Interviewer: Which surface of the target does the binder cover?

Designer: A patch of aromatic and methionine side chains on strands and loops, bordered by a helix. The target is a bacterial Activator of Hsp90 ATPase homologue 1/2-like C-terminal domain-containing protein. All structures and binding effects here are computed predictions, not experimental findings.

Interviewer: The target sequence is: MNENKPDFVITRILKAPRELVFAAFSEGDHLAKWWGPTGFSVVQSTMDLRVGGSYHFGMRGPDGSMMWAKFVYKEIIRPEKLVYHHSFSDEAGNLAHHPMSPAWPLEILSTISFDEHAEGTQLTIRWALLDNATEEERSVFHATFASMDQGFCALLDQLQTYLASP

The 68-residue starting minibinder is: GLTEEEKENREILRRFLRRTFERYKEEYAKENSPKEAEEKAKRGLASFAYYAAGPSPEIEEIVREVIQ

Predicted structure:
Amino acid sequence: MNENKPDFVITRILKAPRELVFAAFSEGDHLAKWWGPTGFSVVQSTMDLRVGGSYHFGMRGPDGSMMWAKFVYKEIIRPEKLVYHHSFSDEAGNLAHHPMSPAWPLEILSTISFDEHAEGTQLTIRWALLDNATEEERSVFHATFASMDQGFCALLDQLQTYLASP
Amino acid sequence: GLTEEEKENREILRRFLRRTFERYKEEYAKENSPKEAEEKAKRGLASFAYYAAGPSPEIEEIVREVIQ
Repeated sequence: MNENKPDFVITRILKAPRELVFAAFSEGDHLAKWWGPTGFSVVQSTMDLRVGGSYHFGMRGPDGSMMWAKFVYKEIIRPEKLVYHHSFSDEAGNLAHHPMSPAWPLEILSTISFDEHAEGTQLTIRWALLDNATEEERSVFHATFASMDQGFCALLDQLQTYLASP
Repeated sequence: GLTEEEKENREILRRFLRRTFERYKEEYAKENSPKEAEEKAKRGLASFAYYAAGPSPEIEEIVREVIQ
């Protein structure tokens, strides 16, 4: 059945110039310092910011376990737009489902828009599934939107705090 | 109270996370005692759920229900 369901979208006004907000996403040293849910930390990462390049990173969770993930960049328009495929990966950077949860989508299309705003930057994050997502992946993805919204709110609070630090 | 759509989404997430928990238990049982494997699986599930779906009261509650 070709039922279109909405993408996930969140918009936030960040109190920082657009160029600084863009740098927080596009420079690996910045991204590694604020990205991730509370209690997680990026402990290893490599960024090659170009179309076809990647950000490959390992995160250590609060239980000490590691998760590996990857962004593969599809579009970069400085300082206003960043588009990438977001996925889990293995430690070597190969695209992979999370081994314990193959029903979580293999790839998520992430579009980040950075618009000037009177109070700083209007950041919009859109997450969408690729056309080849399975029905189960779609069902799980859409069921997480309420939690995803709360998770992104907390993540963007971390970003605002990071942007405000000396 | 939850709407019918919210109840359906919650059941989808519960089933999804329960299946994930069973996979963690099976994987950890390869190298651990049953008790140790279950404790590791509980922590692995929570970490996965927080990373993939986001740390929220809803996800925390579902994880607690699944690992009972």

What does E58A do in the binder's third helix?

Designer: Predicted binding is reduced. Glu58 hydrogen-bonds to target Ser147, whereas alanine makes no lasting contact, which probably explains the loss. The starting design remains the current lead.

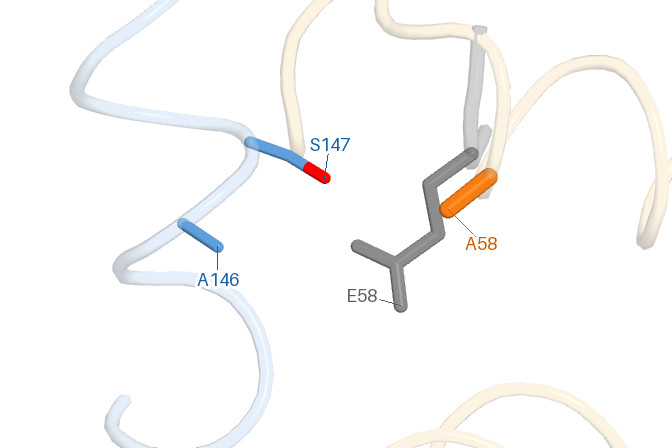
E58A beside target Ala146 and Ser147, with the old side chain gray, the new one orange and target residues blue. The close-ups each come from a single predicted structure, whose polar contacts are dashed; only those that persist from model to model count as bonds in the text.

Interviewer: And G44S, in the second helix?

Designer: It improves predicted binding. Glycine only grazes target Asp63, while serine hydrogen-bonds to it, and a hydroxyl is a natural partner for a carboxylate. Although binder Arg43 and Phe48 each lose some packing, this mutant becomes the current lead.

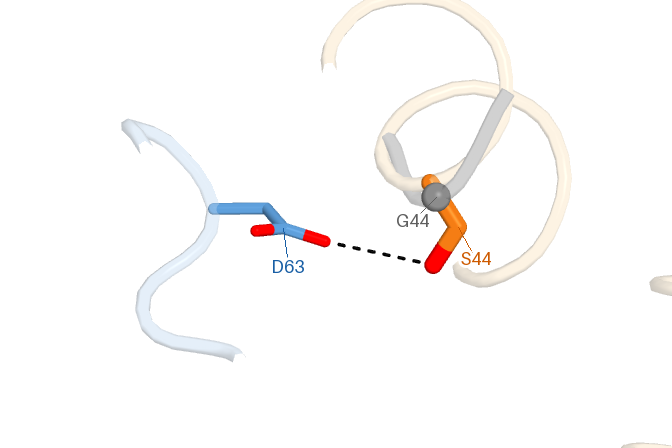
G44S with target Asp63.

Interviewer: What about F16H, in the first helix?

Designer: Predicted binding is greatly reduced. Phe16 rests against target Ser101, Ala103, Trp104 and Val140. Histidine adds a hydrogen bond to Ser101 but loses Trp104, suggesting that a smaller, polar ring suits this mostly nonpolar site poorly.

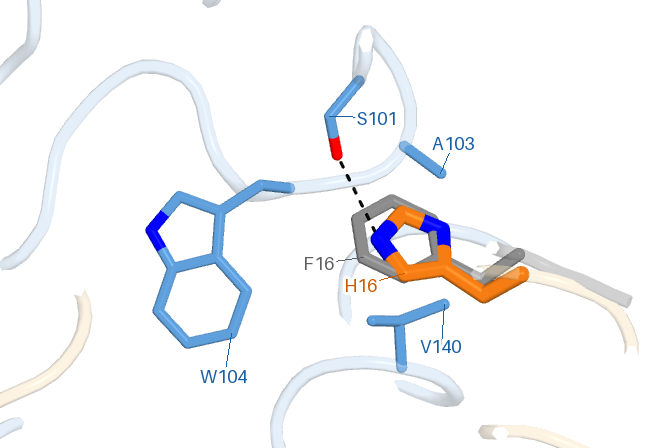
F16H among target Ser101, Ala103, Trp104 and Val140.

Interviewer: How does K40R fare?

Designer: Predicted binding is essentially unchanged. Neither positive side chain makes steady contact with the target from this spot on the second helix. Lysine stays.

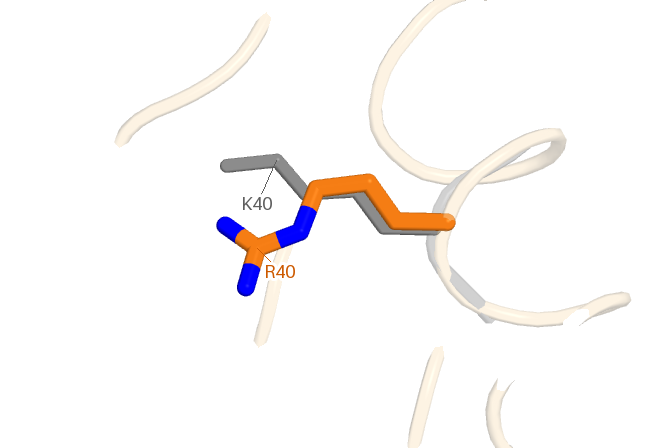
K40R, with no target residue near enough to draw.

Interviewer: Suppose F16Y and Y24L come together in the first helix.

Designer: Predicted binding falls sharply. In the current lead, Phe16 lies against target Trp104, and Tyr24 touches target Met100 and hydrogen-bonds to His98. The mutant cannot be placed reliably, so its contacts are unknown, and this pair alone cannot apportion blame.

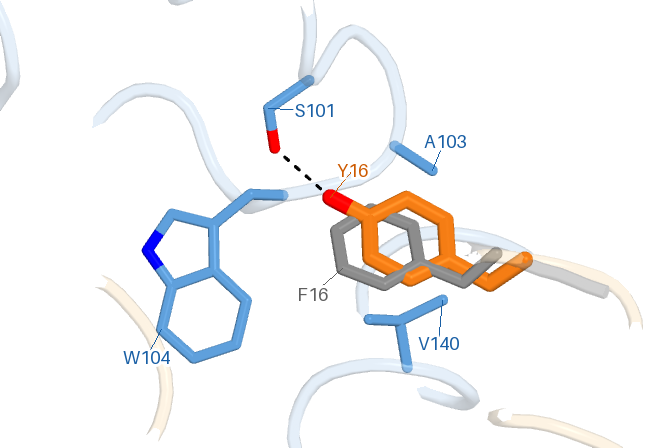
F16Y with target Ser101, Ala103, Trp104 and Val140.

Interviewer: And E27R, further along that helix?

Designer: It leaves predicted binding about the same, and Glu27 stays. Both side chains lean on target Met100, so charge seems to matter little here.

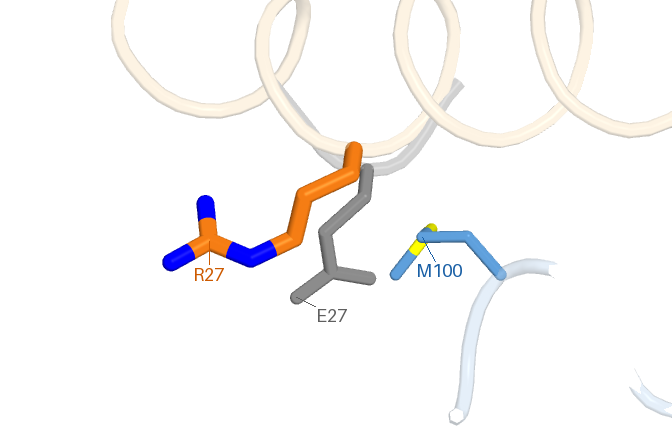
E27R beside target Met100.

Interviewer: What happens with F16L?

Designer: Predicted binding is reduced. Leucine holds none of phenylalanine's contacts steadily, and the binder sits differently. Being hydrophobic is apparently insufficient without the broad, flat ring.

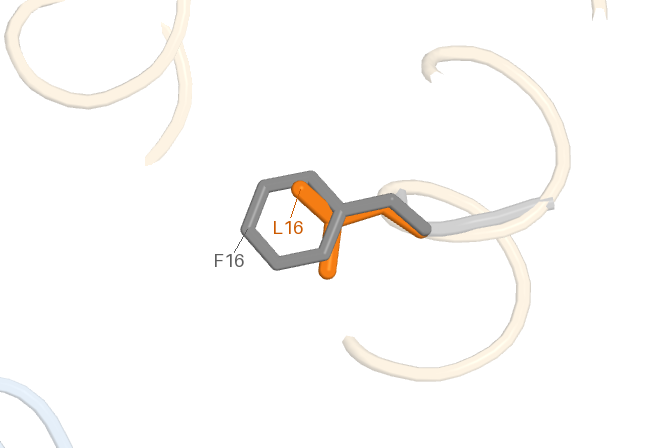
F16L, with the old binder overlaid on the new pose and no target residue near enough to draw.

Interviewer: How about E38R with R43G, in the second helix?

Designer: Predicted binding is improved, and both replacements enter the current lead. Position 38 has no stable target contact before or after, and position 43 only brushes target Asp63 either way. Binder Pro55 gains contact with target Pro37, but the contacts offer no clear explanation, and neither replacement can be credited alone.

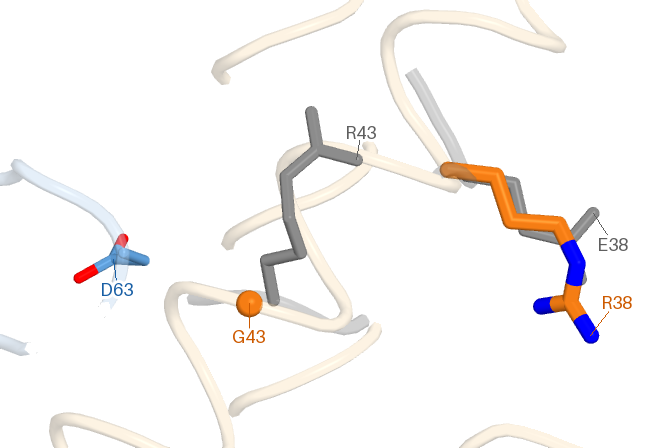
R43G and E38R with target Asp63.

Interviewer: What comes of N9E with Y24L?

Designer: A large reduction in predicted binding. Position 9, in the first helix, still touches target Ala143. Leu24 keeps target Met100 but lacks the hydroxyl to bond with His98. Binder Ser44 and Ser47 also lose their hydrogen bonds to target Asp63, while binder Tyr51 changes partners. The lost bonds may matter, though neither replacement is isolated.

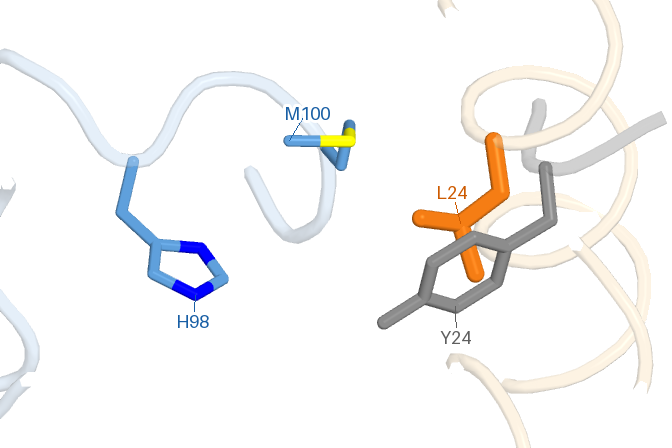
Y24L beside target His98 and Met100.

Interviewer: And F16S with F48W?

Designer: Predicted binding drops steeply. Trp48, in the second helix, keeps target Phe88, His98 and Ser101 and adds Met67 and Trp104. Yet Ser16 scarcely reaches the site phenylalanine fills, and binder Ala53 loses its backbone hydrogen bond to target Met148. The emptied site is a likely cause, but tryptophan's bulk could contribute.

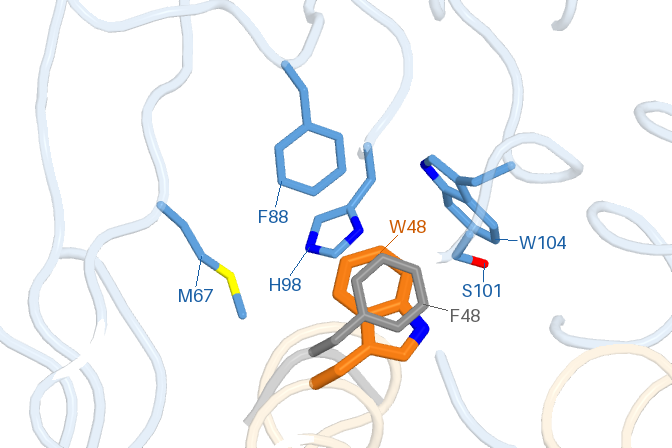
F48W among target Met67, Phe88, His98, Ser101 and Trp104.

Interviewer: What does F16Y do by itself?

Designer: It greatly reduces predicted binding. Tyrosine hydrogen-bonds to target Ser101 and the backbone of Trp104, but gives up phenylalanine's packing against Trp104. As with histidine, new polar bonds seem a poor trade for that nonpolar fit.

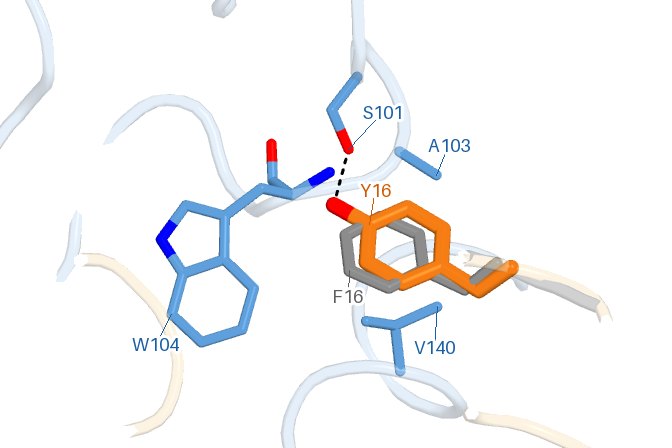
F16Y among target Ser101, Ala103, Trp104 and Val140.

Interviewer: And Y51R, in the second helix?

Designer: Predicted binding is much reduced. Tyr51 nestles among target Pro37, Phe40, Met59, Met67 and Phe88, while the arginine mutant has no dependable placement. A flexible, charged side chain is presumably ill suited to those oily neighbours.

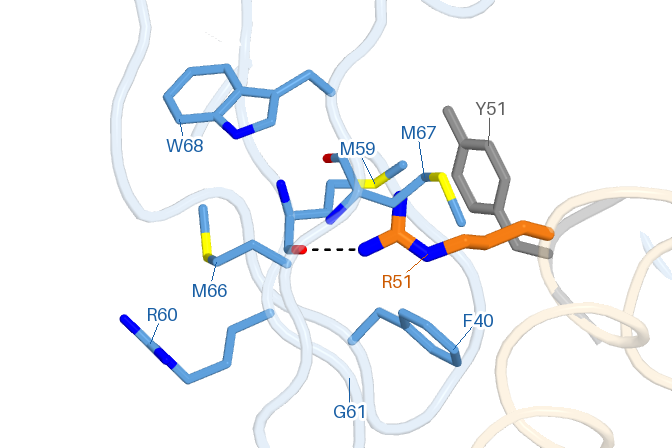
Y51R with nearby target residues, including Phe40, Met59 and Met67.

Interviewer: What about S56H, in the loop after that helix?

Designer: The predicted loss of binding is large. Histidine still touches target Ser147 and Gln150, but serine's hydrogen bond to Ser147 disappears, as does the one from binder Glu58. The bulkier ring may disturb this compact polar arrangement.

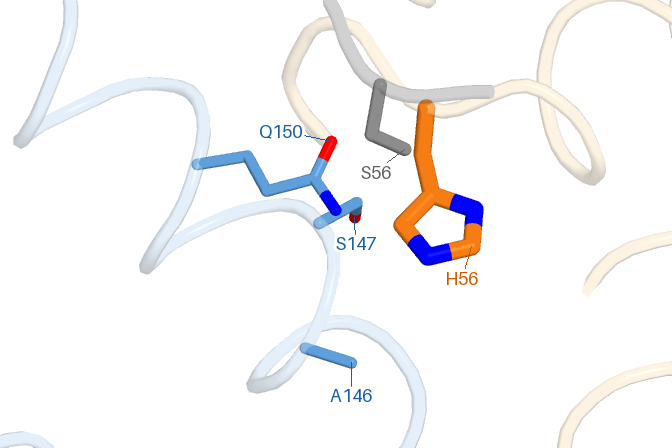
S56H beside target Ala146, Ser147 and Gln150.

Interviewer: How does Y50F turn out?

Designer: Predicted binding is sharply reduced. Tyr50, in the second helix, lies against target Phe40, whereas Phe50 meets target Phe88, Trp104 and Trp127 with the binder repositioned. The contacts do not explain why removing a hydroxyl changes so much.

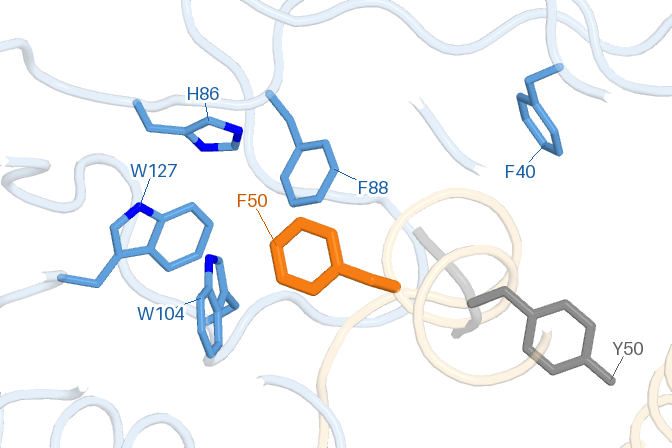
Y50F with target Phe40, His86, Phe88, Trp104 and Trp127.

Interviewer: And I12V with R23V, in the first helix?

Designer: Together they reduce predicted binding. Val12 keeps target Val140 and Ala143 and adds Ser139, while Val23 keeps target Met100 but loses Pro102. Among other shifts, binder Ser44 loses its bond to target Asp63. Shorter reach may be responsible, though the two effects cannot be separated.

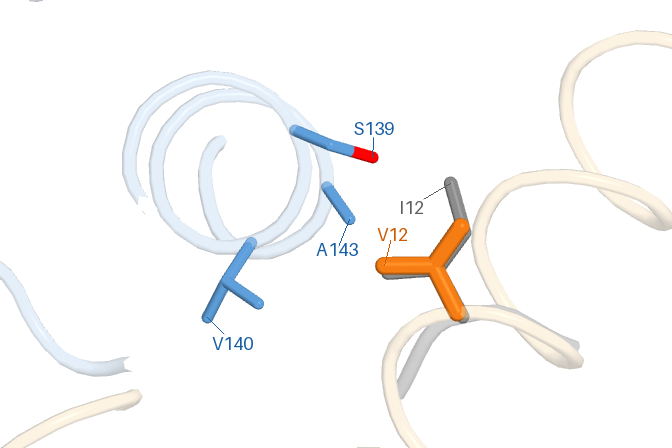
I12V beside target Ser139, Val140 and Ala143.

Interviewer: What of F16H with G43R?

Designer: Predicted binding is far lower. His16 again bonds to target Ser101 and loses Trp104, while position 43 only skims target Asp63 with either residue. Since F16H alone causes a large drop, it is the likelier cause.

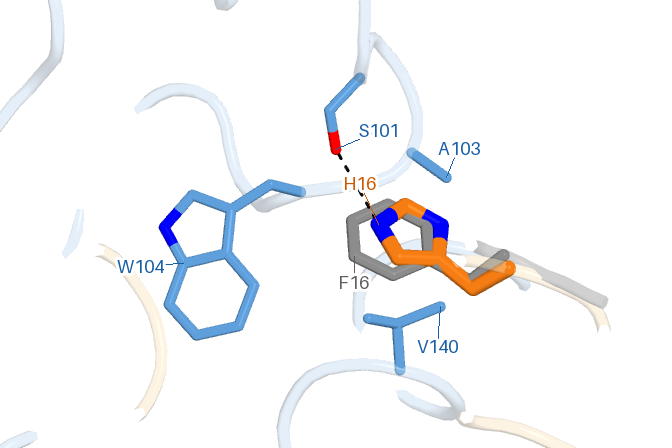
F16H with target Ser101, Ala103, Trp104 and Val140.

Interviewer: And A53M, toward the end of the second helix?

Designer: Predicted binding is improved, making this mutant the current lead. Methionine preserves alanine's contact with target Thr144 and its backbone hydrogen bond with Met148, and also reaches Trp104. Its long, flexible side chain plausibly fills spare room beside that ring. Binder Tyr24 and Phe48 also gain packing against target His98 and Met67, respectively.

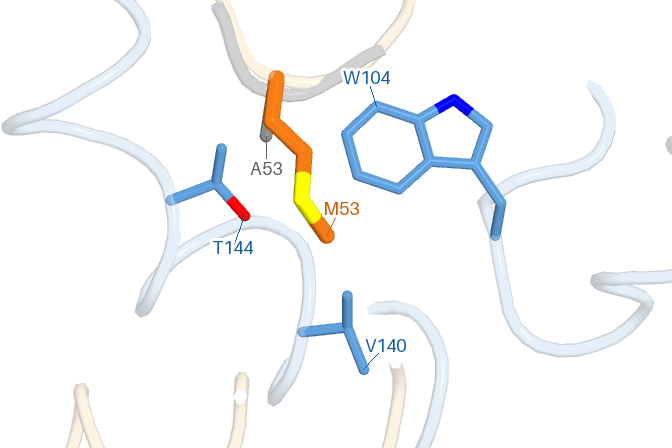
A53M among target Trp104, Val140 and Thr144.

Interviewer: Which design is best overall?

Designer: The one carrying E38R, R43G, G44S and A53M. Its predicted binding is greatly improved over the start, and its interface is modelled with confidence. Its sequence is: GLTEEEKENREILRRFLRRTFERYKEEYAKENSPKEAREKAKGSLASFAYYAMGPSPEIEEIVREVIQ

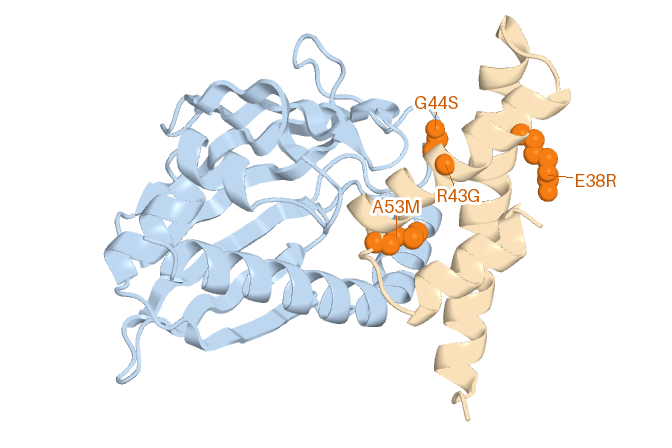
The final complex, with the target pale blue, the binder pale orange and side chains that differ from the start as orange spheres.

Interviewer: So what does this target want from a binder?

Designer: The predictions favor close nonpolar packing supported by well-placed hydrogen bonds. On the binder, that means Phe16 and Met53 against target Trp104, Phe48 and Tyr51 against target Met67 and Phe88, and Tyr50 beside target Phe40. For polar contacts, they favor small hydroxyl side chains at 44 and 47 facing target Asp63, and Ser56 and Glu58 facing target Ser147. Binder Tyr24 also looks useful against target His98, though it is never replaced alone.

Binder positions 27 and 40 tolerate arginine. The predictions argue against polar or smaller substitutes for Phe16, arginine at 51, a bulky ring at 56, and stripping the polar group from 50 or 58. On this surface, an added hydrogen bond appears worthwhile only when the central aromatic packing largely survives.